Scientist: The target is a tRNA_anti-like protein from Flavobacterium, and the binder is a nanobody directed at a patch of its strands and loops.

Target sequence: MKKSFKIGLIGLLLVAVAGYFGYRYVYHSERRDVQKEAAAFTLKALDLHQAFVANTEKANATYLEKATEVSGTVTATEGNQLILDEKVVCISQTPLTTKVGAKVTVKGRVIGYDDFLDEIKMDQCTLIP

Starting nanobody: EVQLVESGGGVVQPGRSLRLSCAASGFTLSRFTTHWVRQAPGKGLEWIGNIYRNGKTNYNPSLKSLVTISRDDSTNTLYLQMNSLRAEDTAIYYCARDSYFSGYGYGPGGSGYWGKGTLVTVSS

Predicted structure:
């Protein structure tokens, strides 16, 4: 087999490997890990809600997509979800262990305000000790 | 355990009204978005509408004038009122709890909790 064919096959393999990892990078590495980020903000659930009610456009510019620590009283819990002060809905990737009435701090990503439901939504949430 | 039990189905004449009930147990109905969905014979699932935690409703635009969803928190029961029934409304009607407190999109999602359904047959 000619040396140029072996070099060509190695080159083709490297392109295929690079293409596979480039594909994997695009599909998987755009996933943000909020728990490794420092919180951009720390505030109470009711203050976060008030910010969105008072001026939704400004609150979107401030908080949307930001890693945020939010404190409040658990008013509902179910598996991987909890609600703080009836206003902030927190969704986790794993079960959240807490109880109604507990005062907690949740770190997660603010994903938006739903003015139809009057709720802030957060995902990638965890309970902060 | 989470359970949803539909009732009120049966044979009904065209043009009549029918109210379906969905008794929920194992969770508080008003804490979750809940849905009505139907499946006509040989057809896919059709979302009818939902009711959110705060009591607001959202409907399939093609059915909006014919249906009303309501909830009785004291009995933990979801209702579907259907008016001016047509033969094309013959289907199995399901109530379902969304996987999430607030829901998202049209329907309960793949991880939702479903009742066994109640058959409504609209026939003369």
């Amino acid at each position: 087999m000619k040396k140029s064919f072996k070099i060509g096959l190695i080159g083709l393999l490297l392109v295929a490997v690079a293409g596979y990892f480039g594909y994997r990078y695009v599909y998987h590495s755009e996933r943000r890990d909020v728990q490794k980020e420092a919180a951009a903000f720390t505030l109470k659930a009711l203050d976060l809600h008030q910010a969105f009610v008072a001026n939704t456009e400004k609150a979107n510019a401030t908080y949307l997509e930001k890693a945020t620590e939010v404190s409040g009283t658990v008013t509902a819990t179910e598996g991987n979800q909890l609600i703080l002060d009836e206003k902030v809905v927190c969704i986790s990737q794993t079960p959240l262990t807490t109880k109604v009435g507990a005062k907690v701090t949740v770190k997660g990503r603010v994903i938006g305000y739903d003015d139809f439901l009057d709720e802030i939504k957060m995902d990638q949430c965890t309970l902060i000790p | 355990e989470v359970q949803l039990v539909e009732s009120g189905g049966g044979v009904v004449q065209p043009g009549r009204s029918l109210r379906l009930s969905c008794a929920a147990s194992g969770f508080t109905l008003s804490r979750f978005t809940t849905h009505w969905v139907r499946q006509a014979p040989g057809k896919g699932l059709e979302w009818i509408g939902n009711i959110y935690r705060n009591g607001k409703t959202n409907y399939n635009p093609s059915l909006k004038s014919l249906v009303t969803i309501s909830r009785d928190d004291s009995t933990n029961t979801l209702y579907l009122q259907m008016n001016s029934l047509r033969a094309e409304d013959t289907a199995i009607y399901y109530c379902a709890r969304d996987s999430y407190f607030s829901g998202y999109g049209y329907g309960p999602g793949g991880s939702g909790y479903w009742g066994k359904g109640t058959l409504v047959t609209v026939s003369s």

How do they meet?

Colleague: With each chain numbered sequentially, binder F101 in CDR3 lies across target A76, T77, E78, Q81, L82 and I83. In CDR2, Y52 and K56 meet the target loop bearing F116 and L117. Binder R31 pairs with target E86, R53 with E86 and E119, and R97 with E78. All structures and outcomes come from computed predictions, not measurements. Each round edits the best design so far, called the template.

Scientist: Is T57H expected to keep, gain or lose binding?

Colleague: Likely to keep it. Threonine and histidine at this CDR2 position both just graze target F116, and the template stays.

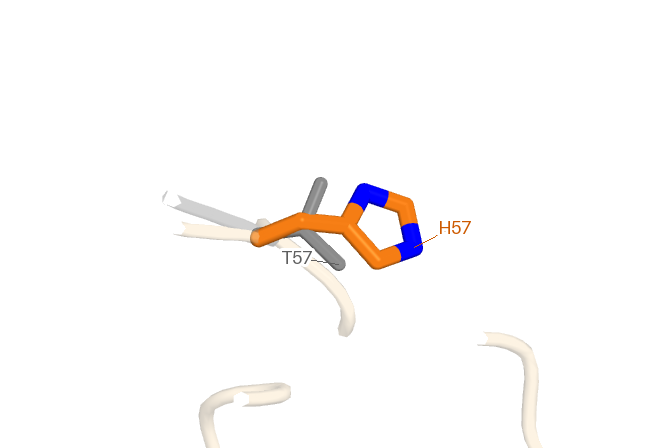
T57H, with the old side chain gray and the new orange; target residues, blue in close-ups, are too distant to appear. Only one of the repeated predictions is pictured each time, with dashes for its possible hydrogen bonds; a bond that most other predictions lack is treated as absent in the text.

Scientist: Does Y52T+G103D make a better or worse predicted binder?

Colleague: A worse one. Binder Y52 rests against target F116 and L117, and G103 brushes target K121, but the variant cannot be placed reliably. Losing the aromatic ring may matter, though the two edits are not separated.

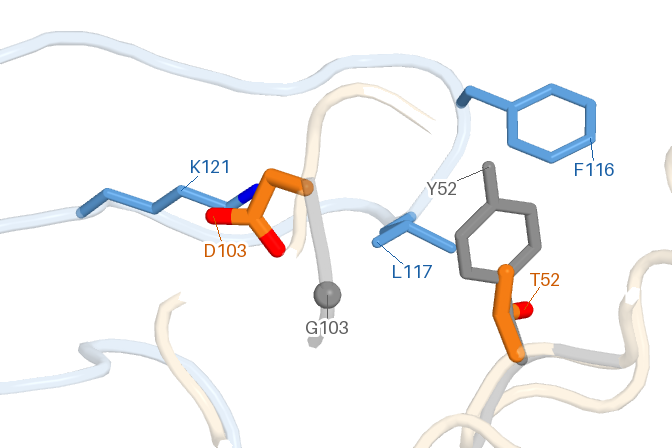
Y52T+G103D overlaid on the earlier pose, with target F116, L117 and K121.

Scientist: Does F101N make the modelled binder stickier?

Colleague: No, it is predicted to be less sticky. Phenylalanine covers the target strands around T77 and I83, while its backbone hydrogen-bonds to Q81. Asparagine leaves the pose uncertain, probably because a small polar amide replaces that nonpolar surface poorly.

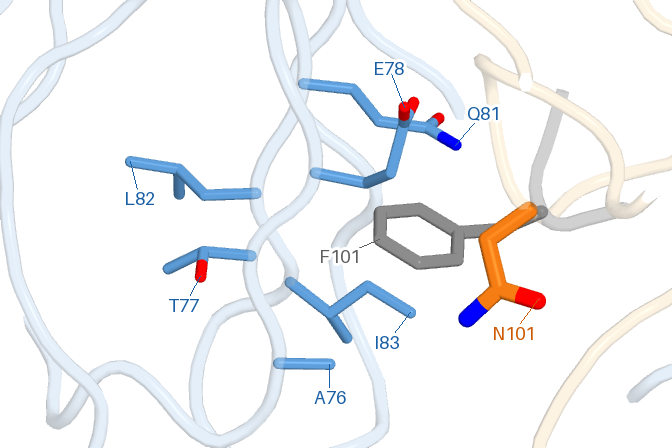
F101N beside target A76, T77, E78, Q81, L82 and I83.

Scientist: What is expected of binding with N58R?

Colleague: A likely gain, so R58 enters the template. Asparagine at this CDR2 position has no consistent contact, whereas the longer arginine just reaches target F116. The pose shifts, and binder R31 loses its hydrogen bond to the target T75 backbone and its salt bridge with E86. These contacts do not readily explain the gain.

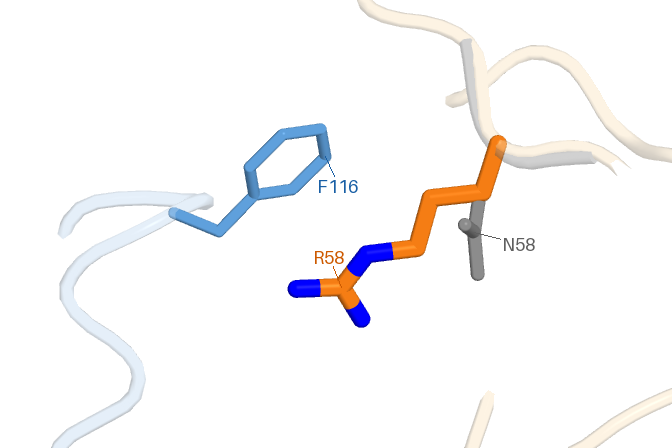
N58R near target F116, with the old binder overlaid on the new pose.

Scientist: Is the predicted binder better or worse with S102G?

Colleague: Worse. The CDR3 serine hydrogen-bonds to target E119, while glycine only skims L117, E119 and K121. In the shifted pose, binder R31 regains target E86, N54 bonds to the F116 backbone and F101 reaches L82, but Y100 leaves I91. The gains apparently cannot make up for the missing hydroxyl or a looser loop.

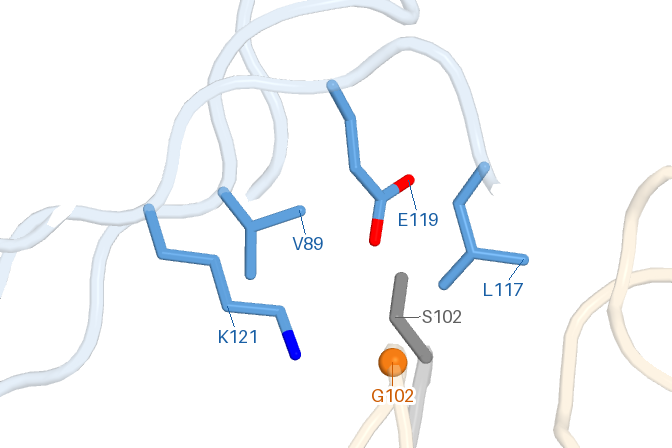
S102G with target V89, L117, E119 and K121.

Scientist: Should F101S be stickier in the model?

Colleague: No, it is predicted to be far less sticky, with no dependable pose. Like asparagine, serine is presumably too small and polar to cover the target strands as the ring does.

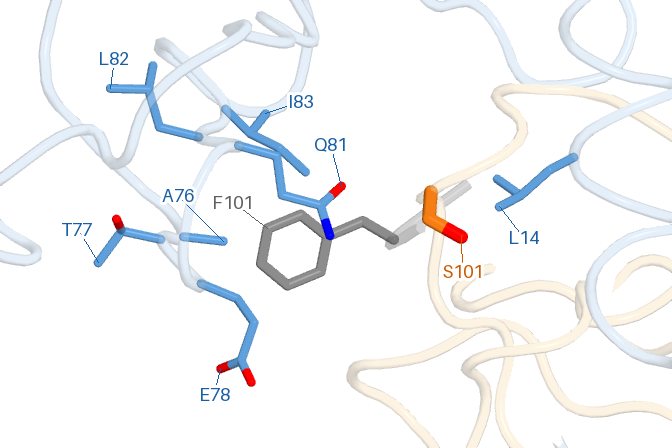
F101S overlaid on the earlier pose, with target residues including T77, Q81 and I83.

Scientist: Would K56I+G109Y keep, gain or lose predicted binding?

Colleague: Likely to lose binding. Isoleucine still lies against target F116 but cannot make lysine's hydrogen bond to its backbone. Binder position 109 has no lasting contact either way. As the pose moves, target E86 trades binder R53 for R31, and binder F101 reaches target L82. The lost bonds are plausible causes, but neither edit is isolated.

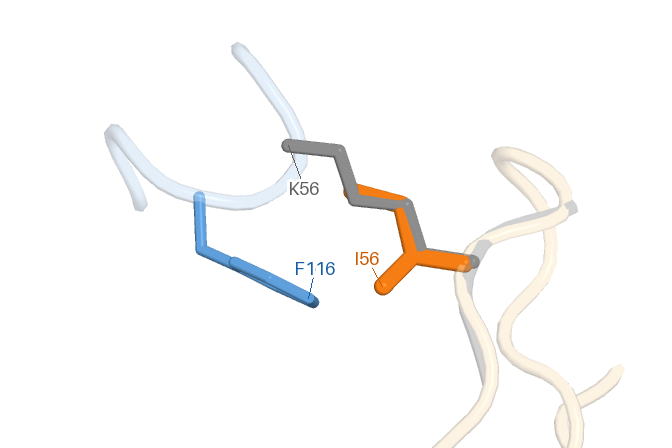
K56I near target F116, with the old binder overlaid on the new pose.

Scientist: Does F101W+S102K come out better or worse?

Colleague: A far worse binder, by prediction. The template's strand packing and hydrogen bond to target E119 give way to an uncertain pose. Two larger side chains may crowd the site, though either could be responsible.

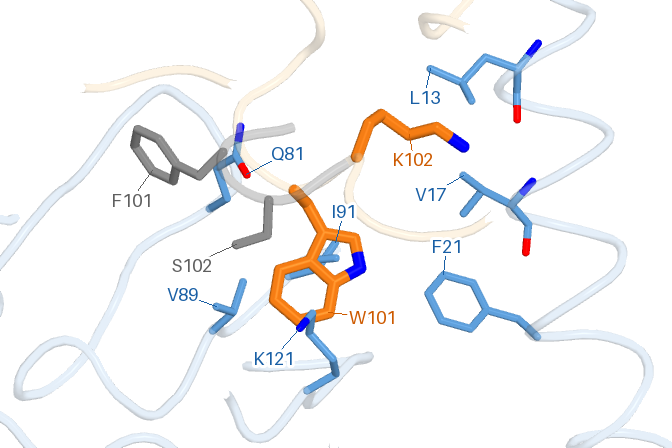
F101W+S102K overlaid on the earlier pose, with target residues including Q81, V89, I91 and K121.

Scientist: Is G109V predicted to be stickier?

Colleague: No, about equally sticky, so it is not carried forward. Neither residue at this CDR3 position engages the target consistently.

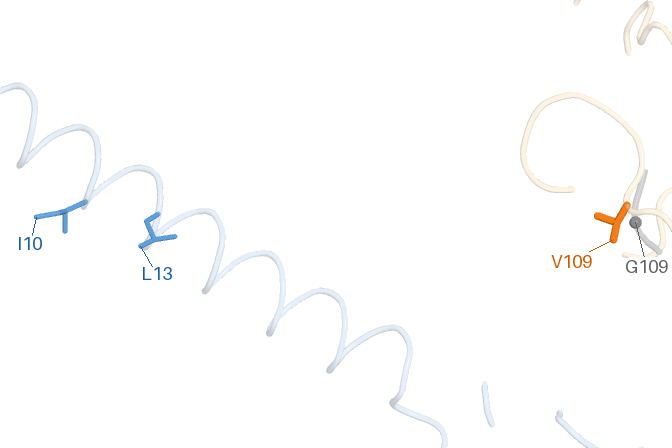
G109V with target I10 and L13.

Scientist: How is binding expected to respond to F101L?

Colleague: It is likely to improve, and L101 joins R58 in the template. Leucine covers the same target residues, A76, T77, E78, Q81 and I83, and keeps the backbone hydrogen bond to Q81. Binder R53 loses its salt bridge to target E119. The contacts show no obvious gain, but a compact aliphatic side chain may fit better than a flat ring.

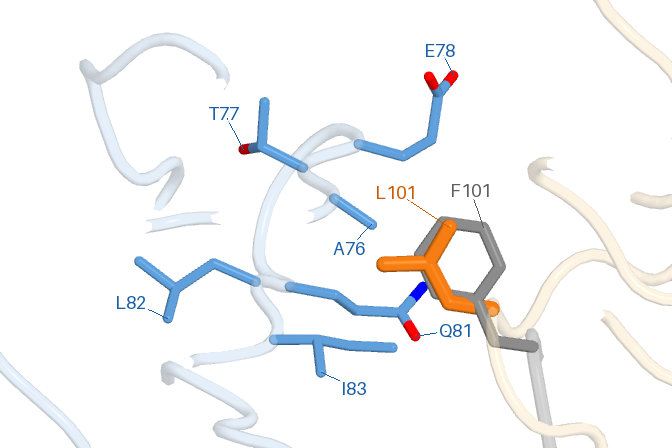
F101L beside target A76, T77, E78, Q81, L82 and I83.

Scientist: Is L101I+G103S better or worse?

Colleague: Far worse, as computed. Isoleucine keeps leucine's contacts and adds target L82, while S103 brushes L117 where glycine has no stable contact. Binder Y100 and S102 gain packing against target Q81 and V89 respectively, but S99 loses its backbone hydrogen bond to Q81. Isoleucine's branching near the backbone, or the loss of flexible glycine, could strain CDR3.

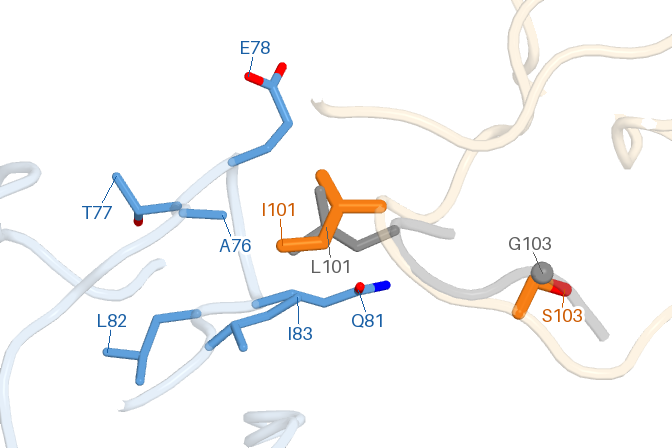
L101I+G103S near target T77, Q81 and I83, with the old binder overlaid on the new pose.

Scientist: Does Y100R make the modelled binder stickier?

Colleague: No, it is expected to be less sticky. Both residues only graze target Q81. Binder R53 recovers target E119 and S102 meets V89, but S99 again loses its backbone bond to Q81, which hints that this bond matters.

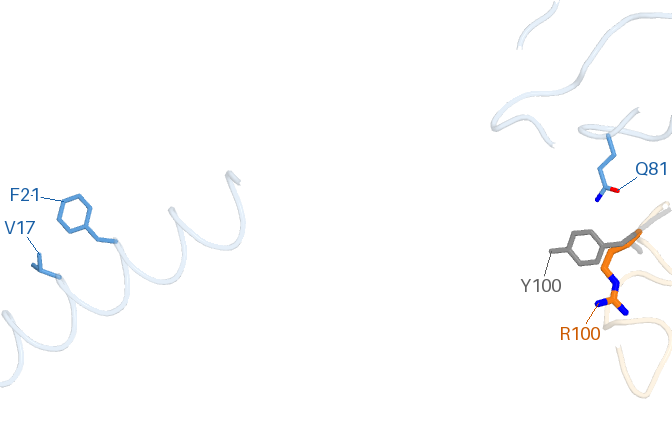
Y100R with target V17, F21 and Q81.

Scientist: Is Y104S+Y106E expected to keep, gain or lose binding?

Colleague: Likely to gain binding, and both CDR3 edits enter the template. Y104 leans on target I91 and K121, contacts that serine gives up, while position 106 has no regular partner before or after. The contacts do not explain the improvement, and neither edit can be credited alone.

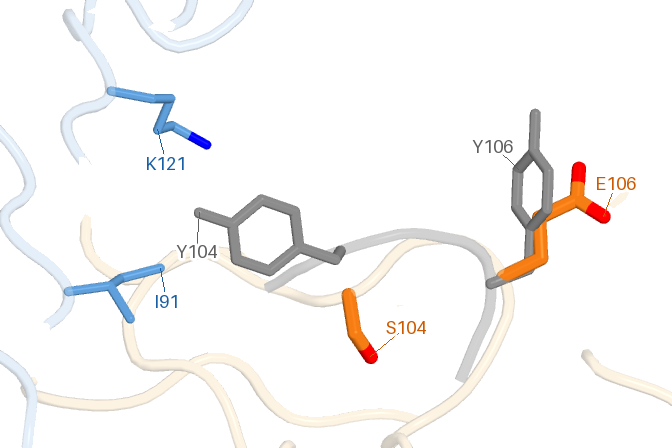
Y104S+Y106E with target I91 and K121.

Scientist: Does R53E give a better or worse predicted binder?

Colleague: A far worse one, with no trustworthy pose. The arginine lies against target I83 and forms a salt bridge with E86. Glutamate would put a negative charge near target E86 and E119, so repulsion is a likely cause.

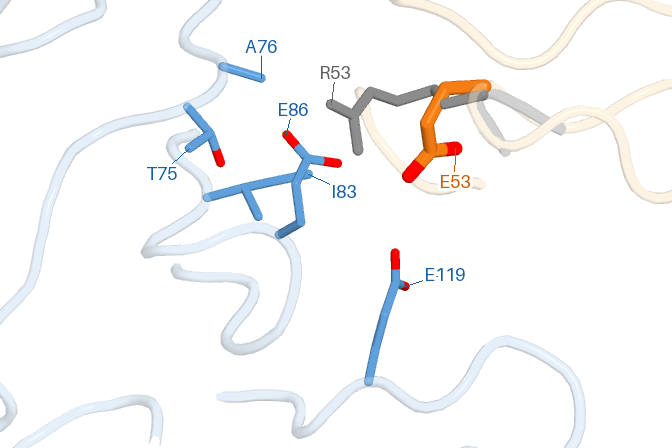
R53E overlaid on the earlier pose, with target T75, A76, I83, E86 and E119.

Scientist: Is S99T computed to be stickier?

Colleague: No, about the same, and the template keeps serine. The hydrogen bond to target Q81 comes from the binder's backbone, and threonine preserves it.

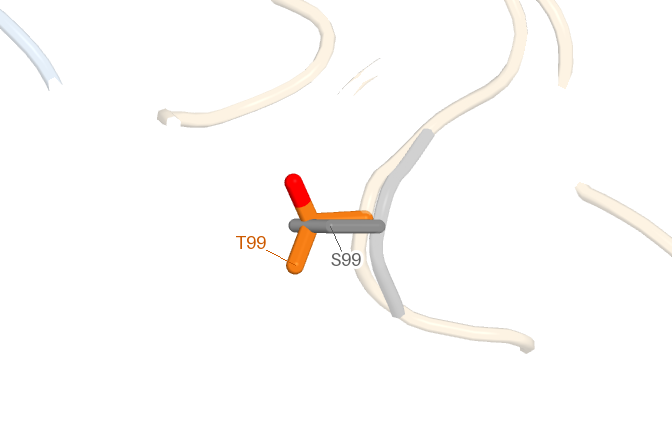
S99T, with the old binder overlaid on the new pose and no target residue close enough to draw.

Scientist: Where does Y52A leave predicted binding?

Colleague: Likely far weaker. Tyrosine covers target F116 and L117, whereas alanine scarcely reaches L117. Binder Y100 moves from target I91 to Q81, L101 adds L82 and S102 adds V89. None of this seems to replace a broad ring against that hydrophobic loop.

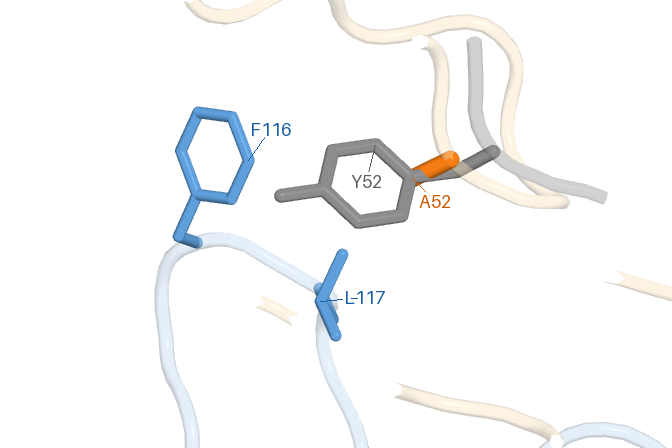
Y52A beside target F116 and L117.

Scientist: Is L101N+S102G better or worse?

Colleague: Far worse in the prediction, and the pose is unresolved. The pair removes both the leucine covering the target strands and the hydroxyl that bonds to target E119. Asparagine and glycine at these positions each hurt separately on earlier templates, so both probably contribute.

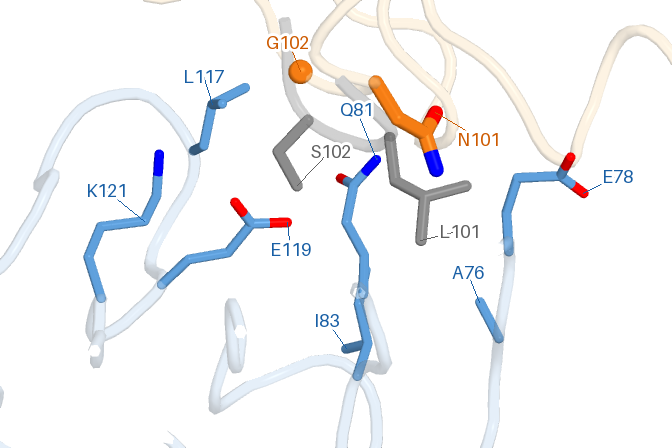
L101N+S102G overlaid on the earlier pose, with target residues including Q81, I83 and E119.

Scientist: Which design is best overall?

Colleague: The one carrying N58R+F101L+Y104S+Y106E. It is predicted to bind far better than the start, with a confidently modelled interface.

Final sequence: EVQLVESGGGVVQPGRSLRLSCAASGFTLSRFTTHWVRQAPGKGLEWIGNIYRNGKTRYNPSLKSLVTISRDDSTNTLYLQMNSLRAEDTAIYYCARDSYLSGSGEGPGGSGYWGKGTLVTVSS

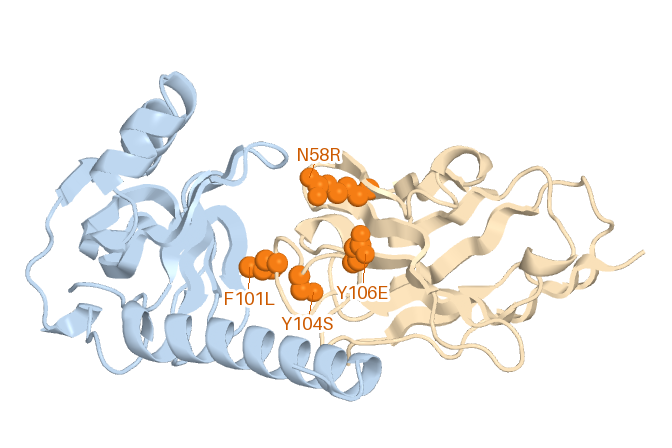
The final complex, with the target pale blue, the binder pale orange and side chains that differ from the start as orange spheres.

Scientist: What does this target want from a binder?

Colleague: The predictions favor a hydrophobic side chain at binder 101, best of all leucine among those tried, over the target strands around T77, Q81 and I83. They favor aromatic Y52 against target F116 and L117, supported by K56 and R58.

The target's acidic residues suit positive charges and hydrogen-bond donors: binder R53 for E86, S102 for E119, and R97, never edited, for E78. The binder's backbone at 99 and 101 is best left bonded to target Q81. S104 and E106 are favored as a pair, for unclear reasons, while positions 57, 99 and 109 tolerate the single edits tried.

The predictions argue against small polar residues at 101, a negative charge at 53, removing the ring at 52, glycine at 102 and arginine at 100.